The target was a VRR-NUC domain-containing protein.

Target sequence: MATKEGRVQKYAKERFEALGGLVRKLSYEGRSGAPDLLVILPRGVIWFVEVKKDENTKPDPHQLREHERFRKRGANVFVVGSFKQVDKLIEHYYI

Starting nanobody, numbered sequentially along the chain: QVQLVESGGGLVQSGDSLRLSCTASGRTTEYWFVGWYRQAPGKRRELVADIHPDGKTKYADSVKGRFTISRDNTKDTVYLQMNSLKPEDTAVYYCNAVDPDTWDEYWGKGTQVTVSS

The predicted pose of the binder on its target:
């Protein structure tokens, strides 16, 4: 049975692949807080994408700290909790 | 809650330069999408320029080579340097910021730029 988060993740994967993206699940060995998805897009664009079950589910404090560490080093980190937010990510980045 | 305040608009002549500023308060917009839109009378609002969390910038074709967007995160301020202004650039210029964690969108009240012949 597909979860709400699993549905958002599947939709995100399909949309990112339509952009020519390579999508991989990401986890740390022996550490928590990894974003859910690594996305490698054409021309070497890299996104780290945290997937949530809905728009009201926010990253917890340790995830937020990890997102900041990534962003300080120039990495893209985005949170999506719905099909709409996946679409907003693509729109704002590529329009 | 984020508030965006634009400044630097005014009345200038064709060929002049202006620099617009958009200052954020309430929360930092350092890693947000921040950009400038404009709306002339009778026209739809259009993107002029934006700067992304990773520092990538985009420009409307009509302003490429004349306008430059930049960010000073120590002041939570995004600038639009507008050179070689034309009467066609006349519009209300709006700052826009989008949070990449929530996709909440914030707009300033706008600043008028008027370019006379």
């Amino acid at each position: 049975m597909a979860t709400k988060e699993g549905r958002v993740q599947k939709y995100a994967k399909e949309r990112f692949e339509a952009l020519g993206g390579l999508v991989r699940k990401l986890s740390y060995e022996g550490r928590s807080g990894a974003p859910d998805l690594l996305v490698i897009l054409p021309r070497g664009v890299i996104w780290f994408v945290e997937v949530k079950k809905d728009e009201n589910t926010k990253p917890d404090p340790h995830q937020l700290r990890e997102h900041e560490r990534f962003r300080k080093r120039g990495a893209n980190v985005f949170v999506v909790g719905s099909f709409k937010q996946v679409d907003k990510l693509i729109e704002h980045y590529y329009i | 809650q984020v508030q965006l305040v634009e400044s630097g608009g005014g009345l200038v002549q064709s060929g002049d330069s202006l620099r617009l500023s958009c200052t954020a308060s309430g929360r930092t917009t350092e890693y947000w999408f921040v950009g400038w839109y404009r709306q002339a009378p009778g026209k739809r609002r259009e993107l002029v320029a934006d700067i992304h969390p990773d520092g990538k910038t985009k420009y409307a074709d009509s302003v490429k080579g004349r306008f430059t967007i930049s960010r000073d995160n120590t002041k939570d301020t995004v600038y639009l340097q507008m050179n070689s202004l034309k009467p066609e650039d006349t519009a209300v210029y709006y700052c826009n910021a989008v949070d990449p964690d929530t996709w909440d969108e914030y707009w300033g009240k706008g600043t008028q730029v008027t370019v006379s012949s």

Nothing here was measured experimentally; both the structures and the effects on binding are computational predictions.

## Mutant 1: D101G

In the binder's CDR3, D101 formed a salt bridge with target R71 and packed against target V79. Once D101G was introduced, the predicted interaction remained essentially unaltered, and the starting design stayed as the parent sequence. Glycine only grazed those two residues, while binder D54 gained contact with target Y93. The salt bridge was apparently dispensable.

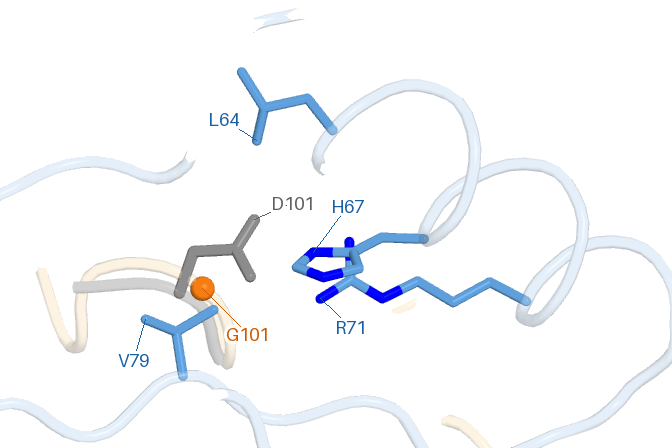
D101G beside target L64, H67, R71 and V79, with the old side chain in gray, the new residue in orange and target residues in blue. The close-ups each come from a single predicted structure, whose polar contacts are dashed; the text follows the consensus of the predictions, so the two can differ.

## Mutant 2: Y31R/P100R/T102L

Binder Y31 lay against target R71 and K72. Binder P100 rested on target F78 and shared a backbone hydrogen bond with target V79, while the backbone of binder T102 bonded to target Q85. In the Y31R/P100R/T102L mutant, the predicted hold on the target was much weaker. No reliable pose emerged. Placing arginine near basic residues or losing proline's rigidity could have hurt, but the causes could not be separated.

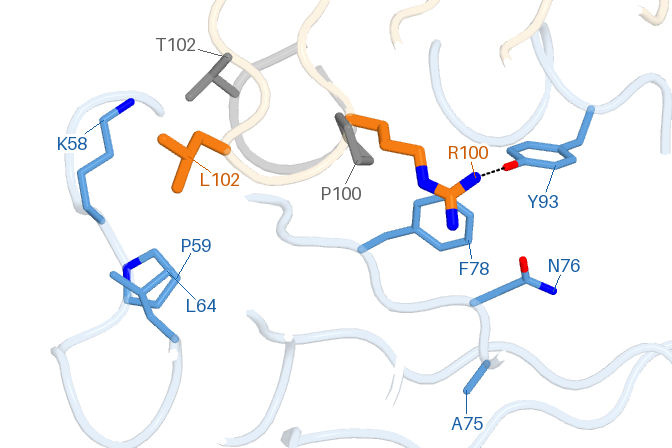
P100R and T102L, with target residues including L64, N76, F78 and Y93.

## Mutant 3: F33S/D54T

In CDR1, F33 nestled against target F78, H92 and Y93; in CDR2, D54 hydrogen-bonded to target N76 and Y93. Relative to the parent sequence, predicted binding deteriorated sharply with F33S/D54T. Serine reached only target Y93, and threonine merely brushed target N76. Lost aromatic packing, lost hydrogen bonds or both were probably responsible.

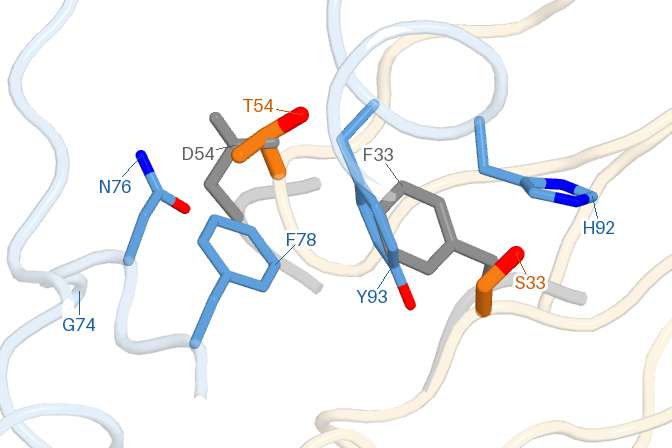
F33S and D54T beside target N76, F78, H92 and Y93.

## Mutant 4: D101Y

This substitution replaced the binder aspartate beside target R71 and V79 with tyrosine. Calculations indicated that D101Y strongly disfavored complex formation. The binder could not be placed with confidence. Since glycine had been tolerated, the bulky ring was a likelier problem than the missing charge.

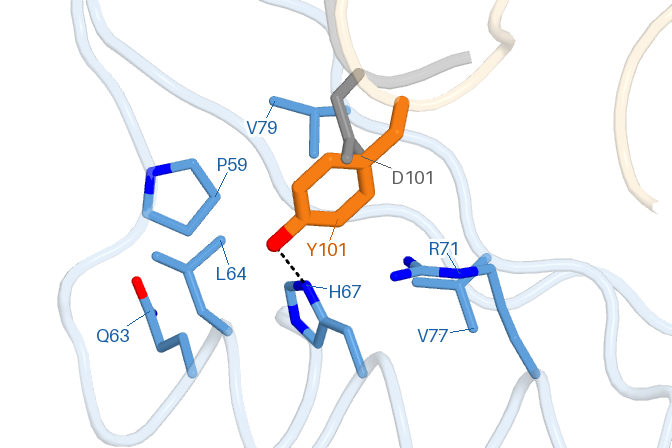
D101Y, with target residues including L64, H67, R71 and V79.

## Mutant 5: Y31L

Leucine replaced binder Y31, whose ring lay against target R71 and K72. The calculations marked Y31L as probably a much worse binder. Leucine retained contact with target R71 alone. A flat ring may suit this site better than a branched aliphatic group, because rings can stack against arginine's planar, charged end.

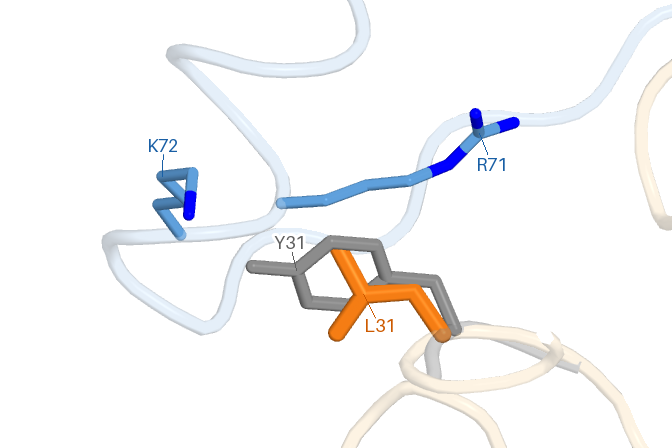
Y31L beside target R71 and K72.

## Mutant 6: K56E

In CDR2, K56 leaned on target Y93 and hydrogen-bonded to its backbone. The K56E form was predicted to grip the target more tightly, and it became the parent sequence.

Glutamate itself made no lasting contact. Elsewhere, binder D50 gained a hydrogen bond to target H92, and binder K58 gained one to the backbone of target E91, although binder D54 lost its bond to target Y93. The benefit may have come from neighbors resettling, but the contacts gave no clear explanation.

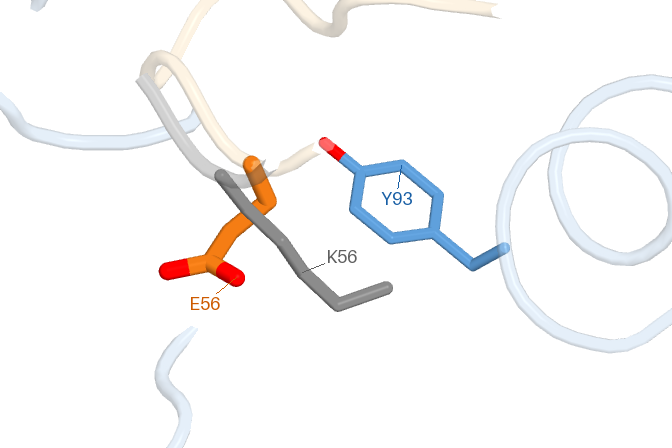
K56E beside target Y93.

## Mutant 7: D101Q

In the new parent sequence, binder D101 touched target L64 and V79, hydrogen-bonded to target H67 and paired with target R71. Once D101Q was introduced, the modelled interaction weakened. Glutamine touched target R71 and V79 but made neither polar interaction. Taken with glycine and tyrosine, this suggested a site that tolerates losing a side chain more readily than gaining a larger one.

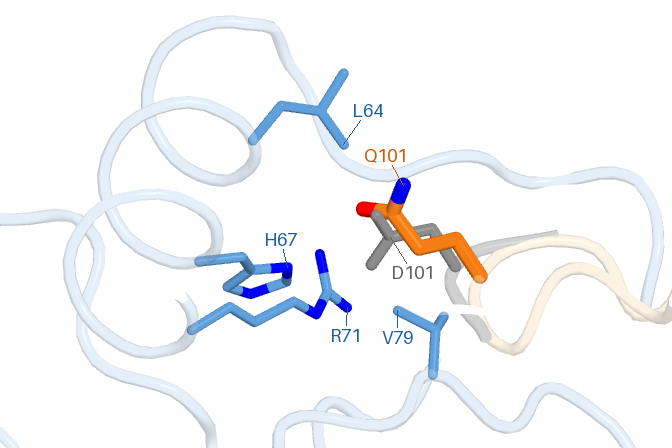
D101Q beside target L64, H67, R71 and V79.

## Mutant 8: F33Y/P100S

Binder F33 contacted target F78, H92 and Y93, while binder P100 met target F78 and the backbone of target V79. In the F33Y/P100S mutant, the computed hold on the target was far weaker. There was no trustworthy pose to inspect. The added hydroxyl might have crowded the aromatic cluster, or serine might have loosened CDR3.

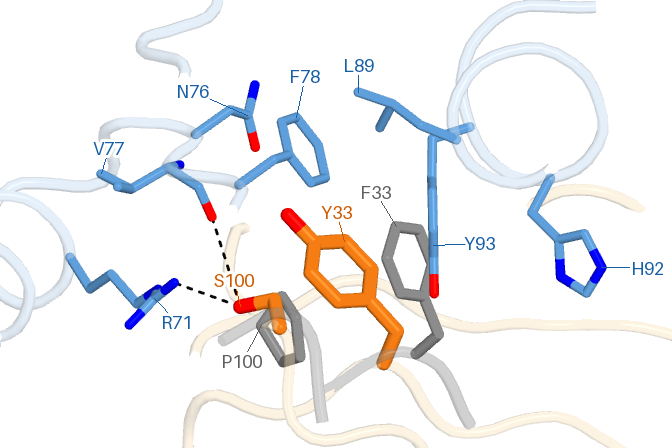
F33Y and P100S, with target residues including F78, L89, H92 and Y93.

## Mutant 9: D50Y/H52L

In CDR2, D50 hydrogen-bonded to target H92, while H52 bonded to that residue's backbone and touched target Y93. Relative to the parent sequence, predicted binding improved with D50Y/H52L, and both substitutions were carried forward.

Tyrosine kept a bond to target H92 and also reached target I95, while leucine stayed against target Y93. Binder framework residue L47 now met target I95, binder P53 met target F78, and binder D54 regained its bond to target Y93. Broader hydrophobic packing plausibly outweighed the hydrogen bonds that binder K58 lost, though neither substitution could be credited alone.

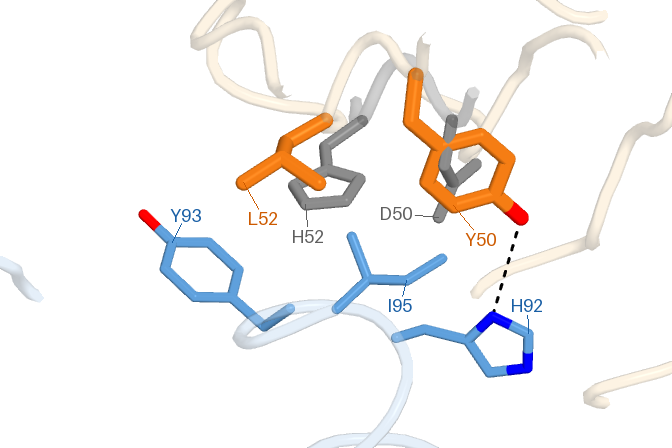
D50Y and H52L beside target H92, Y93 and I95.

## Mutant 10: E30R/E56R

Binder E30 had no persistent target contact, and binder E56 only skimmed target Y93. Calculations indicated that E30R/E56R was roughly neutral toward complex formation, so it was not kept. Binder R30 remained unengaged, while R56 hydrogen-bonded to target Y93. An exposed hydrogen bond may add little because it replaces one with water.

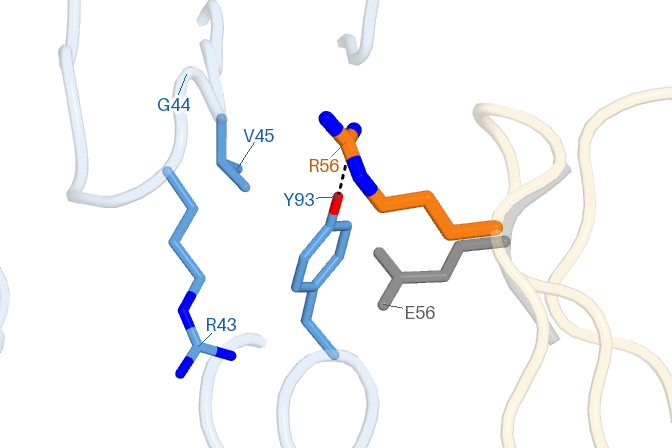
E56R beside target R43, G44, V45 and Y93.

## Mutant 11: Y50F/P53G

Binder Y50 bonded to target H92 and touched target I95; binder P53 rested on target F78. The Y50F/P53G mutant was probably a much worse binder, according to the calculations. Phenylalanine contacted target Y93 instead, glycine made no stable contact, and binder L47 lost target I95. Removing the hydroxyl may have unanchored the ring, and glycine may have made CDR2 too flexible.

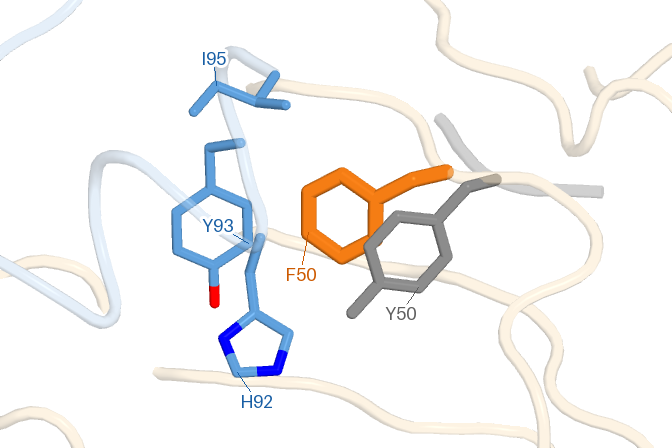
Y50F beside target H92, Y93 and I95.

## Mutant 12: L52Y/P53L

Binder L52 and P53 lay against target Y93 and F78, respectively. The L52Y/P53L form was predicted to grip the target far less tightly. Both contacts survived, and tyrosine added a hydrogen bond to the backbone of target I95, but binder D54 lost its bond and packing with target N76. The larger residues may have distorted the loop at their neighbor's expense.

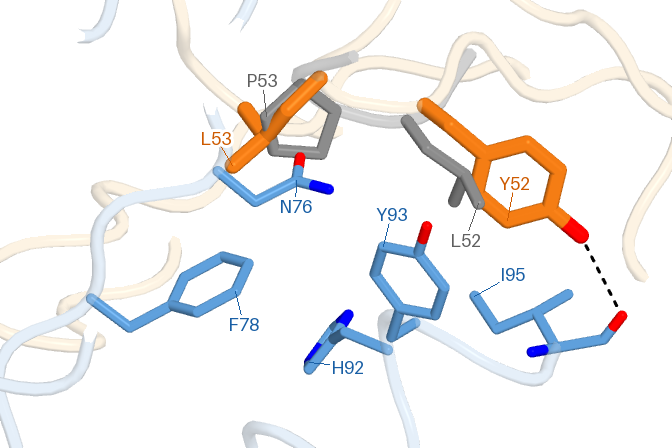
L52Y and P53L beside target N76, F78, H92, Y93 and I95.

## Mutant 13: T29I/Y31H/E56R

On the binder, T29 had no regular target partner, Y31 lay against target R71 and K72, and E56 grazed target Y93. Once T29I/Y31H/E56R was introduced, the predicted interaction strengthened, and this mutant became the parent sequence.

Isoleucine made no consistent contact, and histidine kept a flat ring against target R71 without reaching target K72. Arginine hydrogen-bonded to target Y93, and binder K58 bonded to that residue's backbone. Contact with target K72 thus seemed optional, but the source of the gain was unclear.

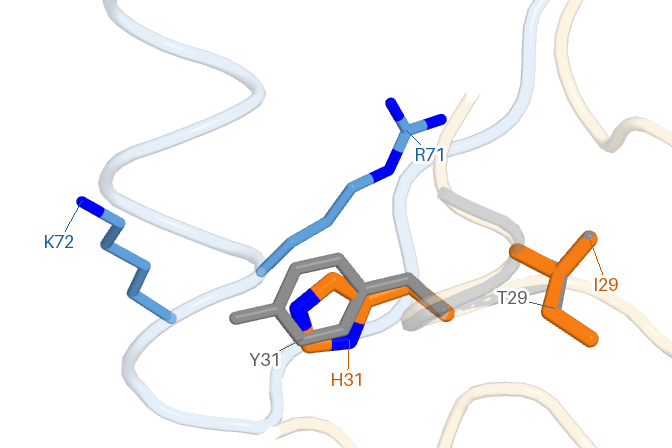
Y31H and T29I, shown with target R71 and K72.

## Mutant 14: Y50D

Binder Y50, which bonded to target H92 and touched target I95, reverted to aspartate. In the Y50D mutant, the predicted hold on the target was much weaker. Aspartate still bonded to target H92, but neither it nor binder L47 packed against target I95, and binder R56 and K58 lost their bonds to target Y93. This single substitution isolated tyrosine's value, which probably lay in combining a hydrogen bond with a broad packing surface.

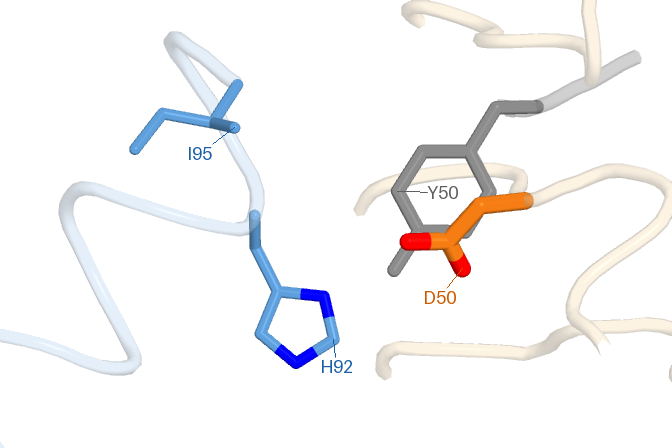
Y50D beside target H92 and I95.

## Mutant 15: H31W/F33Q/W103N

Binder H31 touched target R71, and binder F33 met target F78, H92 and Y93. Binder W103 spanned target F78, Q85, K88, L89 and H92 and bonded to the backbone of target V79. Relative to the parent sequence, computed binding deteriorated with H31W/F33Q/W103N.

The binder shifted position. Its W31 reached target E68, R71 and K72, but Q33 engaged only target H92, and N103 only target V79 and Q85. Losing two aromatic side chains around target F78 probably cost more than the new tryptophan supplied.

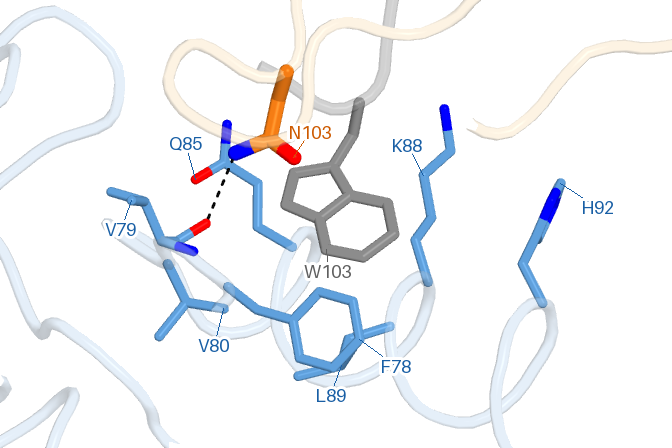
W103N, with target residues including F78, V79, Q85, L89 and H92.

## Mutant 16: R56E

Binder R56, hydrogen-bonded to target Y93, returned to glutamate. Calculations indicated that R56E was about neutral toward complex formation, so the parent sequence kept arginine. Glutamate found no steady partner. Neither the bond nor the sign of the charge seemed important here, which pointed to T29I, Y31H or both as the source of the gain in mutant 13.

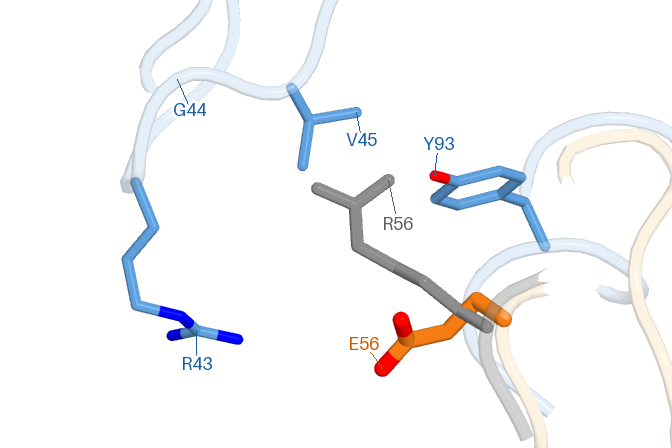
R56E beside target R43, G44, V45 and Y93.

## Mutant 17: H31Y/Y50D

Binder H31 rested on target R71, while binder Y50 engaged target H92 and I95. The calculations marked H31Y/Y50D as probably a far worse binder. The restored tyrosine regained target K72 and aspartate bonded to target H92, but the packing of binder positions 47 and 50 against target I95 vanished again. Y50D alone had caused a large predicted loss, so this result said little about H31Y.

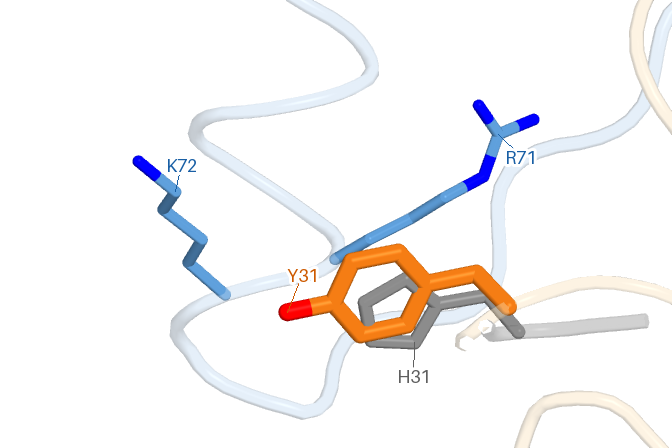
H31Y beside target R71 and K72.

## Mutant 18: F33L/P100V/D101Y

Binder F33 sat among target F78, H92 and Y93, binder P100 met target F78 and V79, and binder D101 engaged target R71 and V79. The F33L/P100V/D101Y form was predicted to grip the target much less tightly. Its pose was too uncertain to assign contacts. D101Y had behaved similarly alone and may have been enough to explain the loss.

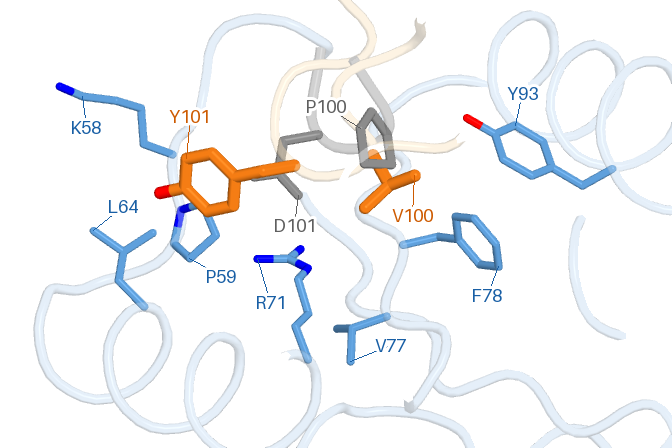
D101Y and P100V, with target residues including L64, R71, V77 and F78.

## The resulting design

The best design overall was mutant 13, which carried T29I/Y31H/D50Y/H52L/K56R relative to the start. It was predicted to bind far better than the starting nanobody, with a confidently modelled interface.

Final sequence: QVQLVESGGGLVQSGDSLRLSCTASGRTIEHWFVGWYRQAPGKRRELVAYILPDGRTKYADSVKGRFTISRDNTKDTVYLQMNSLKPEDTAVYYCNAVDPDTWDEYWGKGTQVTVSS

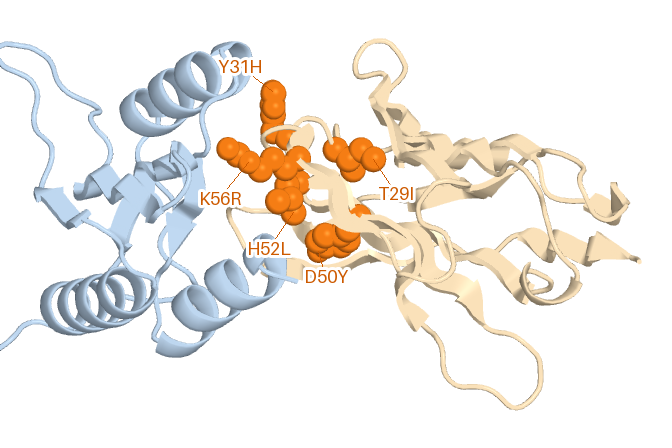
The final complex, with the target in pale blue, the binder in pale orange and side chains that differ from the start as orange spheres.

## What this target wants

The predictions favored aromatic and hydrophobic coverage of target F78, H92, Y93 and I95. Binder F33 and W103 supplied the central rings, although they were only changed alongside other residues. The clearest preference in CDR2 was for tyrosine at position 50, bonding to target H92 and joining binder L47 against target I95.

Around this core, the favored binder had leucine at 52, prolines at 53 and 100 against target F78, and aspartate at 54 bonding to target N76 and Y93. These preferences also rested on combined substitutions. Beside target R71, the predictions favored a flat ring, histidine or tyrosine, at binder position 31 and a small residue, aspartate or glycine, at 101. Binder position 56 accepted glutamate and arginine about equally.

The predictions argued against leucine at binder position 31, aspartate at 50 and larger side chains at 101, and against combinations that replaced the central rings or the loop prolines.